Reshaping an antibody against a DUF3791 domain-containing protein

The target, a DUF3791 domain-containing protein from Prevotellaceae: MDKIRYINMCITQFGKAFGMPSDMSFNYLKEHKALDFIDECYAAEHLLSLDDAIHDMLIISRRNGGTI

The starting antibody Fv, numbered sequentially along each chain: VH: QVKLVESGGGVVQPGRSLRLSCEASGFTVSDYDIHWVRQAPGKGLEWVAVIESDDDEKYYADSVKGRFTISRDNSKNTVFMQMDSLRAEDTAVYYCHRGPFEGGELKDYWGQGTLVTVSS VL: DIQMTQSPSTLSASVGDRVTITCRASQFIYYFLAWYQQKPGKAPKLLIYKSDRLKSGVPSRFSGSGSETHFTLTISSLQPDDVATYYCQEIKSYPFTFGQGTKVEIK

All structures and binding outcomes here come from computation, with nothing measured.

Imagine swapping heavy-chain Asp33 to Gln and Glu57 to Phe, plus light-chain Ser93 to Leu and Phe96 to Leu. How does affinity compare with the starting design, our first reference?

Result: Predicted affinity is far lower. In the reference, Asp33 hydrogen-bonds to target His46 and Phe96 rests on target Ala43. Disturbing these may outweigh removing Glu57's charge beside target Asp2, but the variant has no reliable placement to inspect.

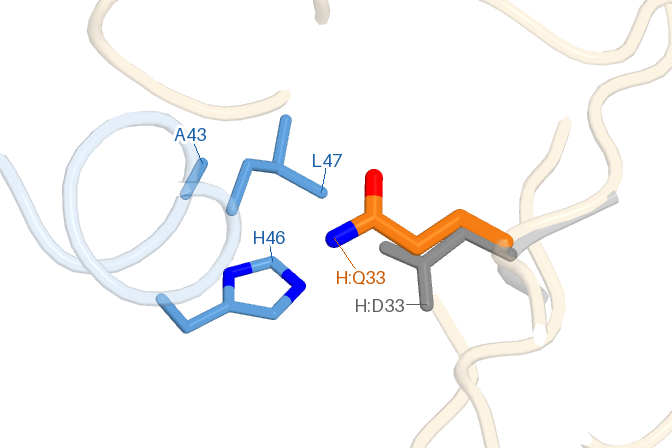
Heavy-chain Asp33 to Gln, overlaid on the reference pose, near target Ala43, His46 and Leu47, with old side chains gray, new ones orange and the target blue. Here and below, any dashes link polar atoms that lie close in one sampled model; the text counts only contacts that most of the models share.

Could heavy-chain Ser53 to Val and Tyr59 to Arg, with light-chain Tyr30 to Leu and Phe32 to Leu, cost the binder some grip?

Result: Yes, the predicted grip loosens greatly, and the docking becomes uncertain. The two light-chain rings cover target Phe37, Cys41, Ala44 and Glu45, a helical surface that leucines may be too small to span.

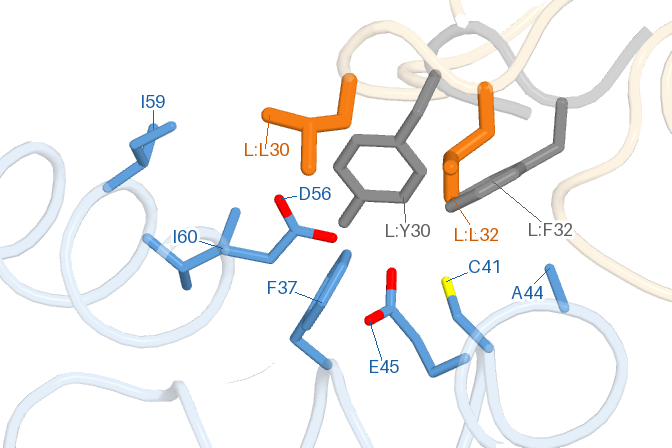
Light-chain Tyr30 and Phe32 to Leu, with target Phe37, Cys41, Ala44 and Glu45.

Is a variant with heavy-chain Asp33 to Ile, Ser53 to Met and Phe101 to Ile, plus light-chain Tyr30 to Leu, the better binder?

Result: No, it is predicted to be worse. Ile33 gives up the hydrogen bond to target His46 for contact with Leu47, while Ile101 keeps its predecessor's partners. Leu30 retains target Phe37 but loses Cys41. Heavy-chain Glu52 turns to target His46 and away from Met1 and Tyr42, and Met53 also lets go of Met1, so the target's N-terminus seems less well held.

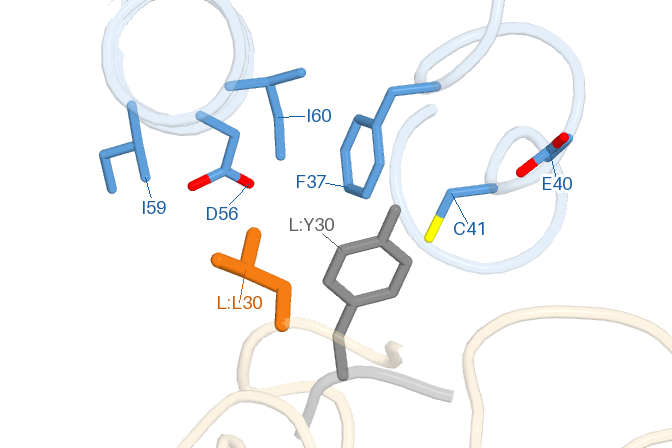
Light-chain Tyr30 to Leu, with target Phe37, Cys41 and Asp56.

What happens with heavy-chain Asp33 to Tyr and light-chain Tyr30 to Arg, Lys92 to Glu and Tyr94 to Phe?

Result: Predicted affinity falls sharply, leaving no trustworthy complex. Lys92 normally forms a salt bridge with target Glu40, so reversing its charge probably invites repulsion. The other swaps may contribute too.

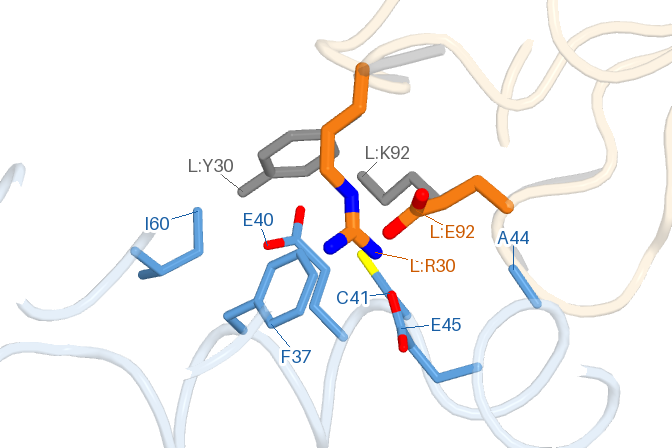
Light-chain Tyr30 to Arg and Lys92 to Glu, overlaid on the reference pose, with target Phe37, Glu40 and Cys41.

Suppose only the first light-chain loop changes: Tyr30 to Asn, Tyr31 to Phe and Phe32 to Arg. How does affinity compare?

Result: It is predicted to be much lower, and the binding arrangement is unresolved. Phe31 lacks the hydroxyl for a hydrogen bond to target Asp56. Its polar neighbours are probably poor substitutes for rings against target Phe37 and Cys41.

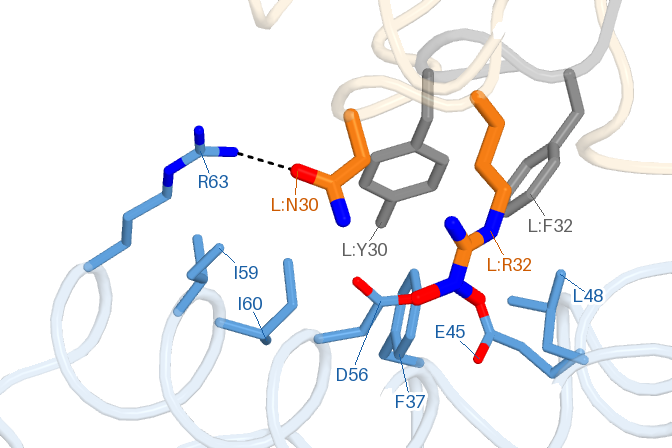
Light-chain Tyr30 to Asn and Phe32 to Arg, with target Phe37, Glu45, Leu48 and Asp56.

Could light-chain Ile91 to Leu alone loosen the grip?

Result: No, the predicted grip tightens, and this variant becomes the reference. Both residues only graze target Ala43 and Ala44, so the contacts do not explain the gain.

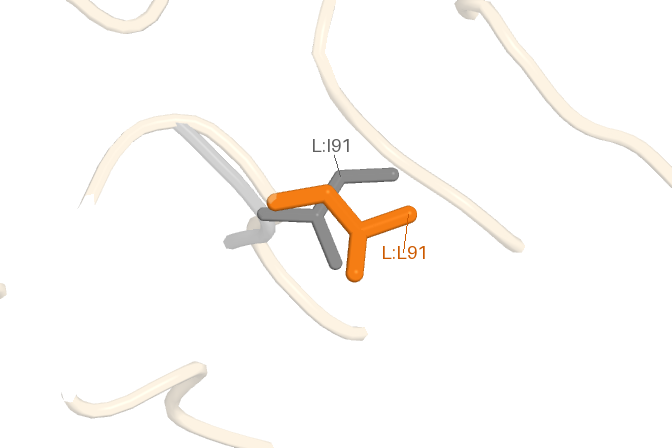
Light-chain Ile91 to Leu, with no target residue near enough to draw.

Does heavy-chain Asp55 to Arg, with light-chain Ser93 to Gly and Tyr94 to Asp, make a better binder?

Result: No, it is predicted to be far worse, with no dependable fit. Arg55 replaces a salt-bridge partner of target Arg5 with a like charge. Asp94 removes a ring from target Ala43, and Gly93 may make that loop floppier.

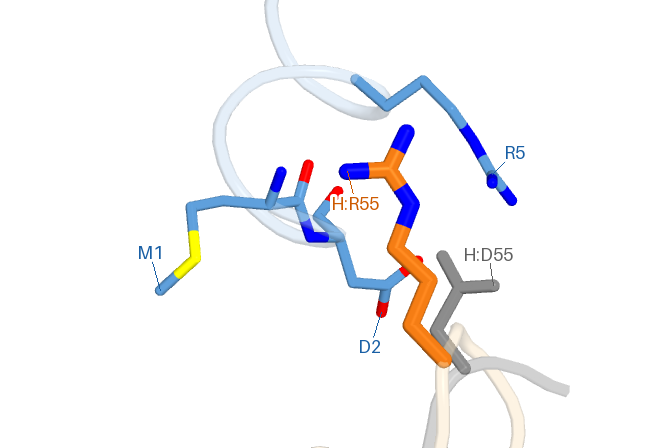
Heavy-chain Asp55 to Arg, overlaid on the reference pose, with target Met1, Asp2 and Arg5.

What follows from heavy-chain Asp55 to Ser with light-chain Tyr94 to Asp and Phe96 to Trp?

Result: Predicted affinity drops steeply. Ser55 forfeits the salt bridge to target Arg5. Asp94 leaves target Ala43, and Trp96 moves from there to Leu47. Heavy-chain Glu52 also loses target Tyr42. Uncovering the small, nonpolar alanine is a plausible cost, especially as both Asp94 variants fare badly.

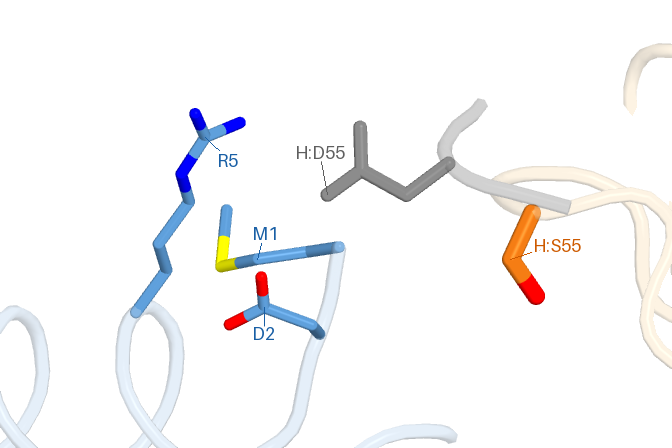
Heavy-chain Asp55 to Ser, with target Met1, Asp2 and Arg5.

Picture the third heavy-chain loop with Gly99 to Leu, Pro100 to Gly and Phe101 to Asp. How does it compare?

Result: Predicted affinity is far higher, and all three swaps enter the reference. Leu99 lies against target Leu47, where glycine offered nothing, and heavy-chain Leu106 joins it. Phe101 rested on target Leu48, whereas Asp101 touches Leu48 and Ser49 and takes over a backbone hydrogen bond to Leu47 from heavy-chain Gly103. Trading proline for glycine may let the loop settle around this hydrophobic spot, though no swap is tested alone.

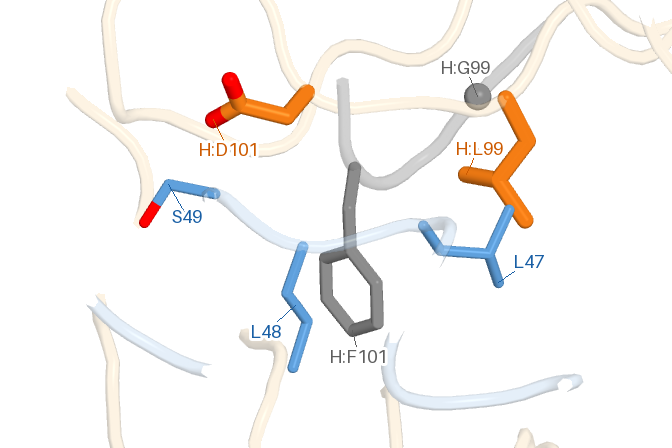
Heavy-chain Gly99 to Leu and Phe101 to Asp, the old binder overlaid on the new pose, with target Leu47, Leu48 and Ser49.

Could heavy-chain Glu52 to Leu weaken the hold?

Result: No, the predicted hold stays about the same, and Glu52 remains. Leucine loses the hydrogen bond to target Tyr42 but still leans on it, suggesting that the bond is dispensable.

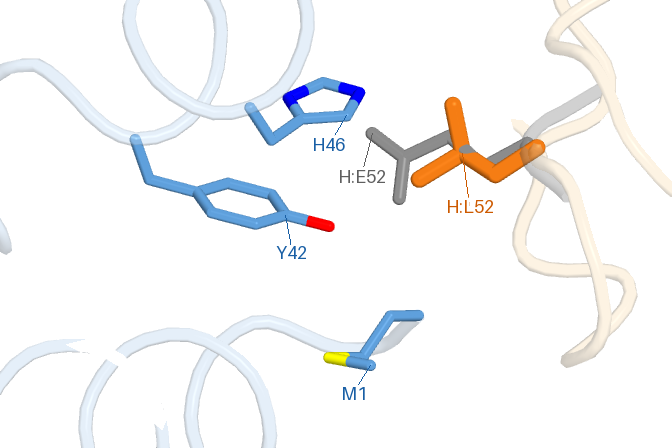
Heavy-chain Glu52 to Leu, with target Met1, Tyr42 and His46.

Is heavy-chain Asp101 to His, with light-chain Leu91 to Phe and Phe96 to Asn, an improvement?

Result: No, it is predicted to be comparable, so the reference stands. His101 keeps the same contacts, as suits a position bonding through its backbone. Phe91 gains packing and a backbone hydrogen bond with target Ala44, while Asn96 loses Leu47 and most contact with Ala43. These effects may cancel.

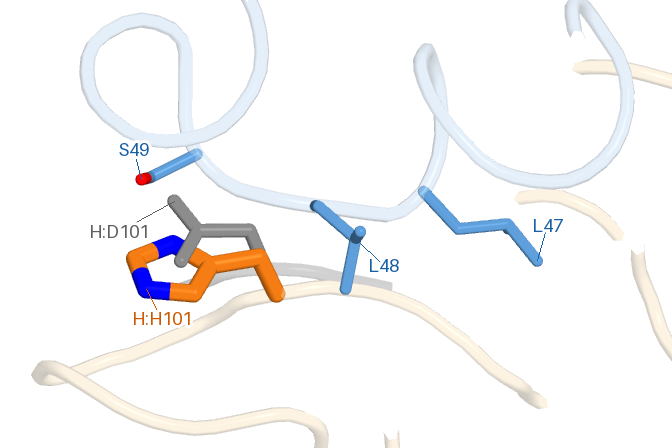
Heavy-chain Asp101 to His, with target Leu47, Leu48 and Ser49.

How does affinity respond to heavy-chain Leu99 to Val and Asp101 to Glu, plus light-chain Tyr30 to Leu and Tyr94 to Phe?

Result: Predicted affinity falls a long way. Glu101 and Phe94 preserve their contacts, but the shorter Val99 hardly reaches target Leu47. Leu30 keeps only target Phe37, losing Cys41 and a hydrogen bond to Glu40. Shrinking these two side chains is the likeliest cause.

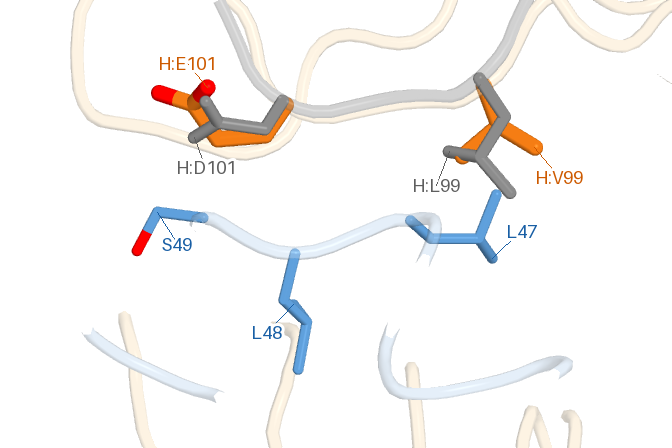
Heavy-chain Leu99 to Val and Asp101 to Glu, with target Leu47, Leu48 and Ser49.

Imagine heavy-chain Asp54 to Gly and Asp55 to Ser, with light-chain Tyr31 to Asp and Leu91 to Tyr. Where does affinity land?

Result: It is predicted to be higher, making this the new reference. Like phenylalanine earlier, Tyr91 settles against target Ala44 and bonds to its backbone. Ser55 keeps target Met1, shedding both the Arg5 salt bridge and a like-charge encounter with Asp2. Position 54 makes no lasting contact either way, and Asp31 sits awkwardly near target Asp56. The ring at 91 may help, but the gain belongs to the set.

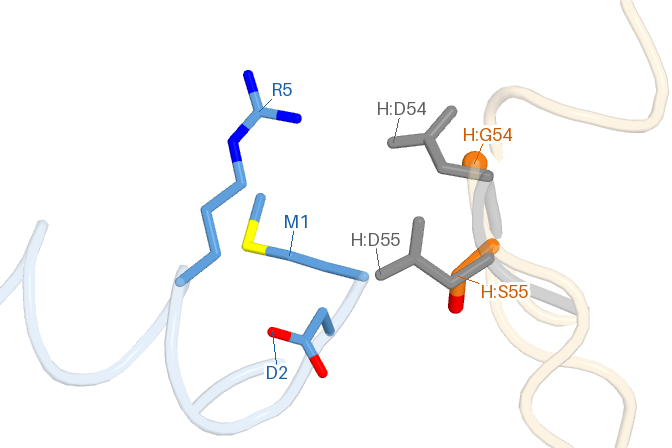
Heavy-chain Asp54 to Gly and Asp55 to Ser, with target Met1, Asp2 and Arg5.

Could heavy-chain Leu99 to Ile cost any grip?

Result: No, the predicted grip is roughly unchanged, and Leu99 stays. Isoleucine only brushes target Leu47, so close packing from this position appears nonessential, perhaps because other residues also cover that leucine.

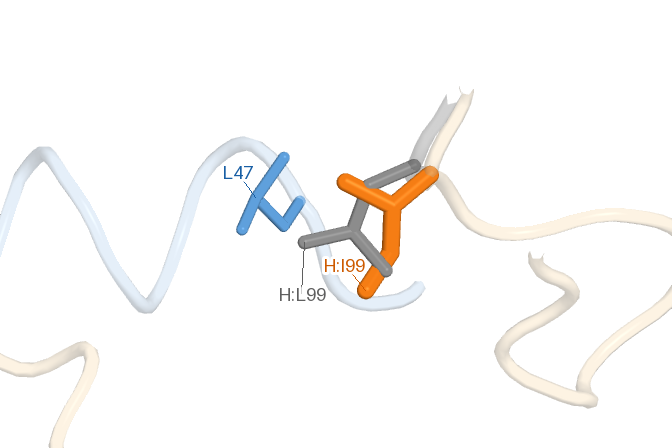
Heavy-chain Leu99 to Ile, with target Leu47.

Is the binder better with heavy-chain Ser55 to Gly and Glu57 to Asp, plus light-chain Phe32 to Asn and Tyr91 to Leu?

Result: No, it is predicted to be worse. Phe32 spans target Phe37, Cys41, Ala44, Glu45 and Leu48, of which Asn32 keeps only Ala44. Leu91 retains the backbone bond to that alanine without the packing, and Gly55 and Asp57 merely skim the target's N-terminus. Lost aromatic coverage is the likely explanation.

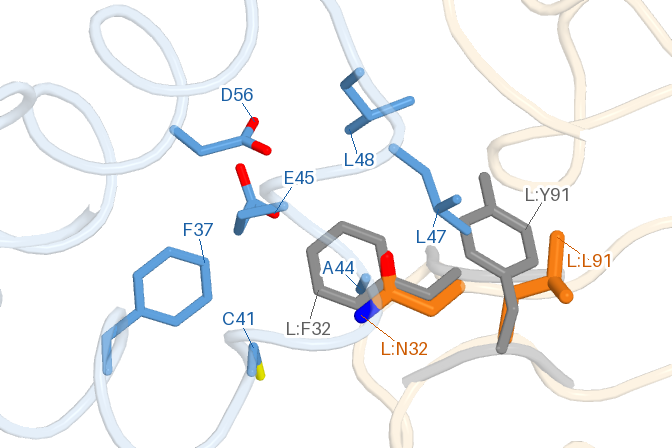
Light-chain Phe32 to Asn and Tyr91 to Leu, with target Phe37, Cys41, Ala44, Glu45 and Leu48.

What do heavy-chain Ser53 to Asp and Gly104 to Arg, with light-chain Tyr94 to Phe, do to affinity?

Result: Predicted affinity holds steady, so none is kept. Asp53 adds a hydrogen bond to the backbone of target Met1, while Arg104 finds no stable partner. Phe94 stays on target Ala43 and reaches His46, suggesting that the ring matters more than the hydroxyl.

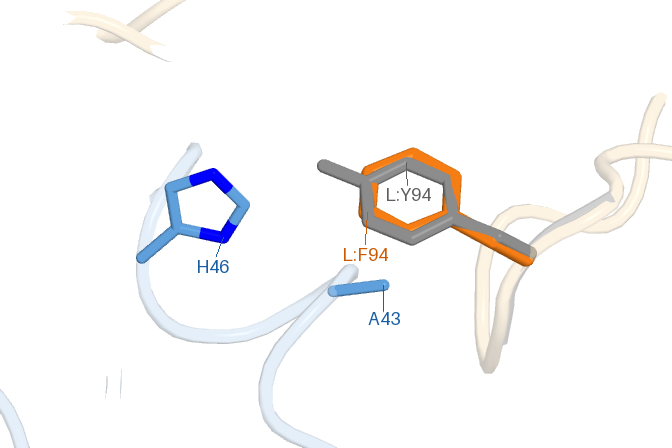
Light-chain Tyr94 to Phe, with target Ala43 and His46.

The best design, predicted to bind far better than the start, carries heavy-chain Gly54, Ser55, Leu99, Gly100 and Asp101 with light-chain Asp31 and Tyr91: VH: QVKLVESGGGVVQPGRSLRLSCEASGFTVSDYDIHWVRQAPGKGLEWVAVIESGSDEKYYADSVKGRFTISRDNSKNTVFMQMDSLRAEDTAVYYCHRLGDEGGELKDYWGQGTLVTVSS VL: DIQMTQSPSTLSASVGDRVTITCRASQFIYDFLAWYQQKPGKAPKLLIYKSDRLKSGVPSRFSGSGSETHFTLTISSLQPDDVATYYCQEYKSYPFTFGQGTKVEIK

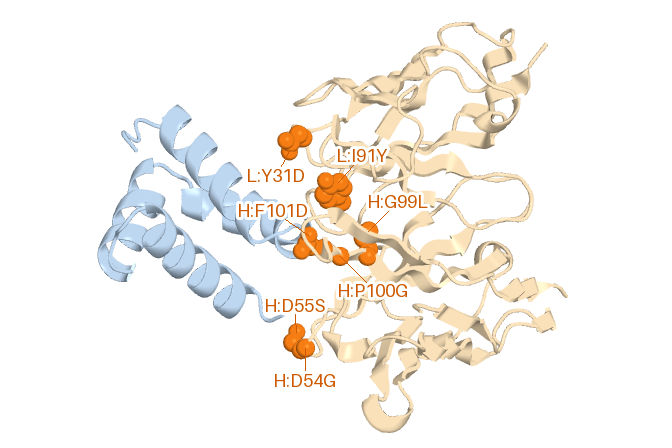
The final complex, target pale blue and binder pale orange, with side chains that differ from the start as orange spheres.

For this target, the predictions favor aromatic coverage of the stretch from Phe37 to Glu45, although most evidence comes from combined swaps. Light-chain Tyr30 and Phe32 cover target Phe37 and Cys41, while rings at light-chain 91, 94 and 96 meet target Ala44 and Ala43. Target Leu47 suits hydrophobic neighbours at heavy-chain 99 and 106, plus a backbone hydrogen bond from heavy-chain 101, where the side chain can vary.

Polar partners complete the modelled interface: heavy-chain Asp33 for target His46, and light-chain Lys92, Lys50 and Arg53 for target Glu40, Asp56 and Asp52 respectively. The predictions argue against replacing the rings at light-chain 30 and 32 with smaller or polar residues, placing acids at light-chain 92 or 94, or putting arginine at heavy-chain 55, beside target Arg5.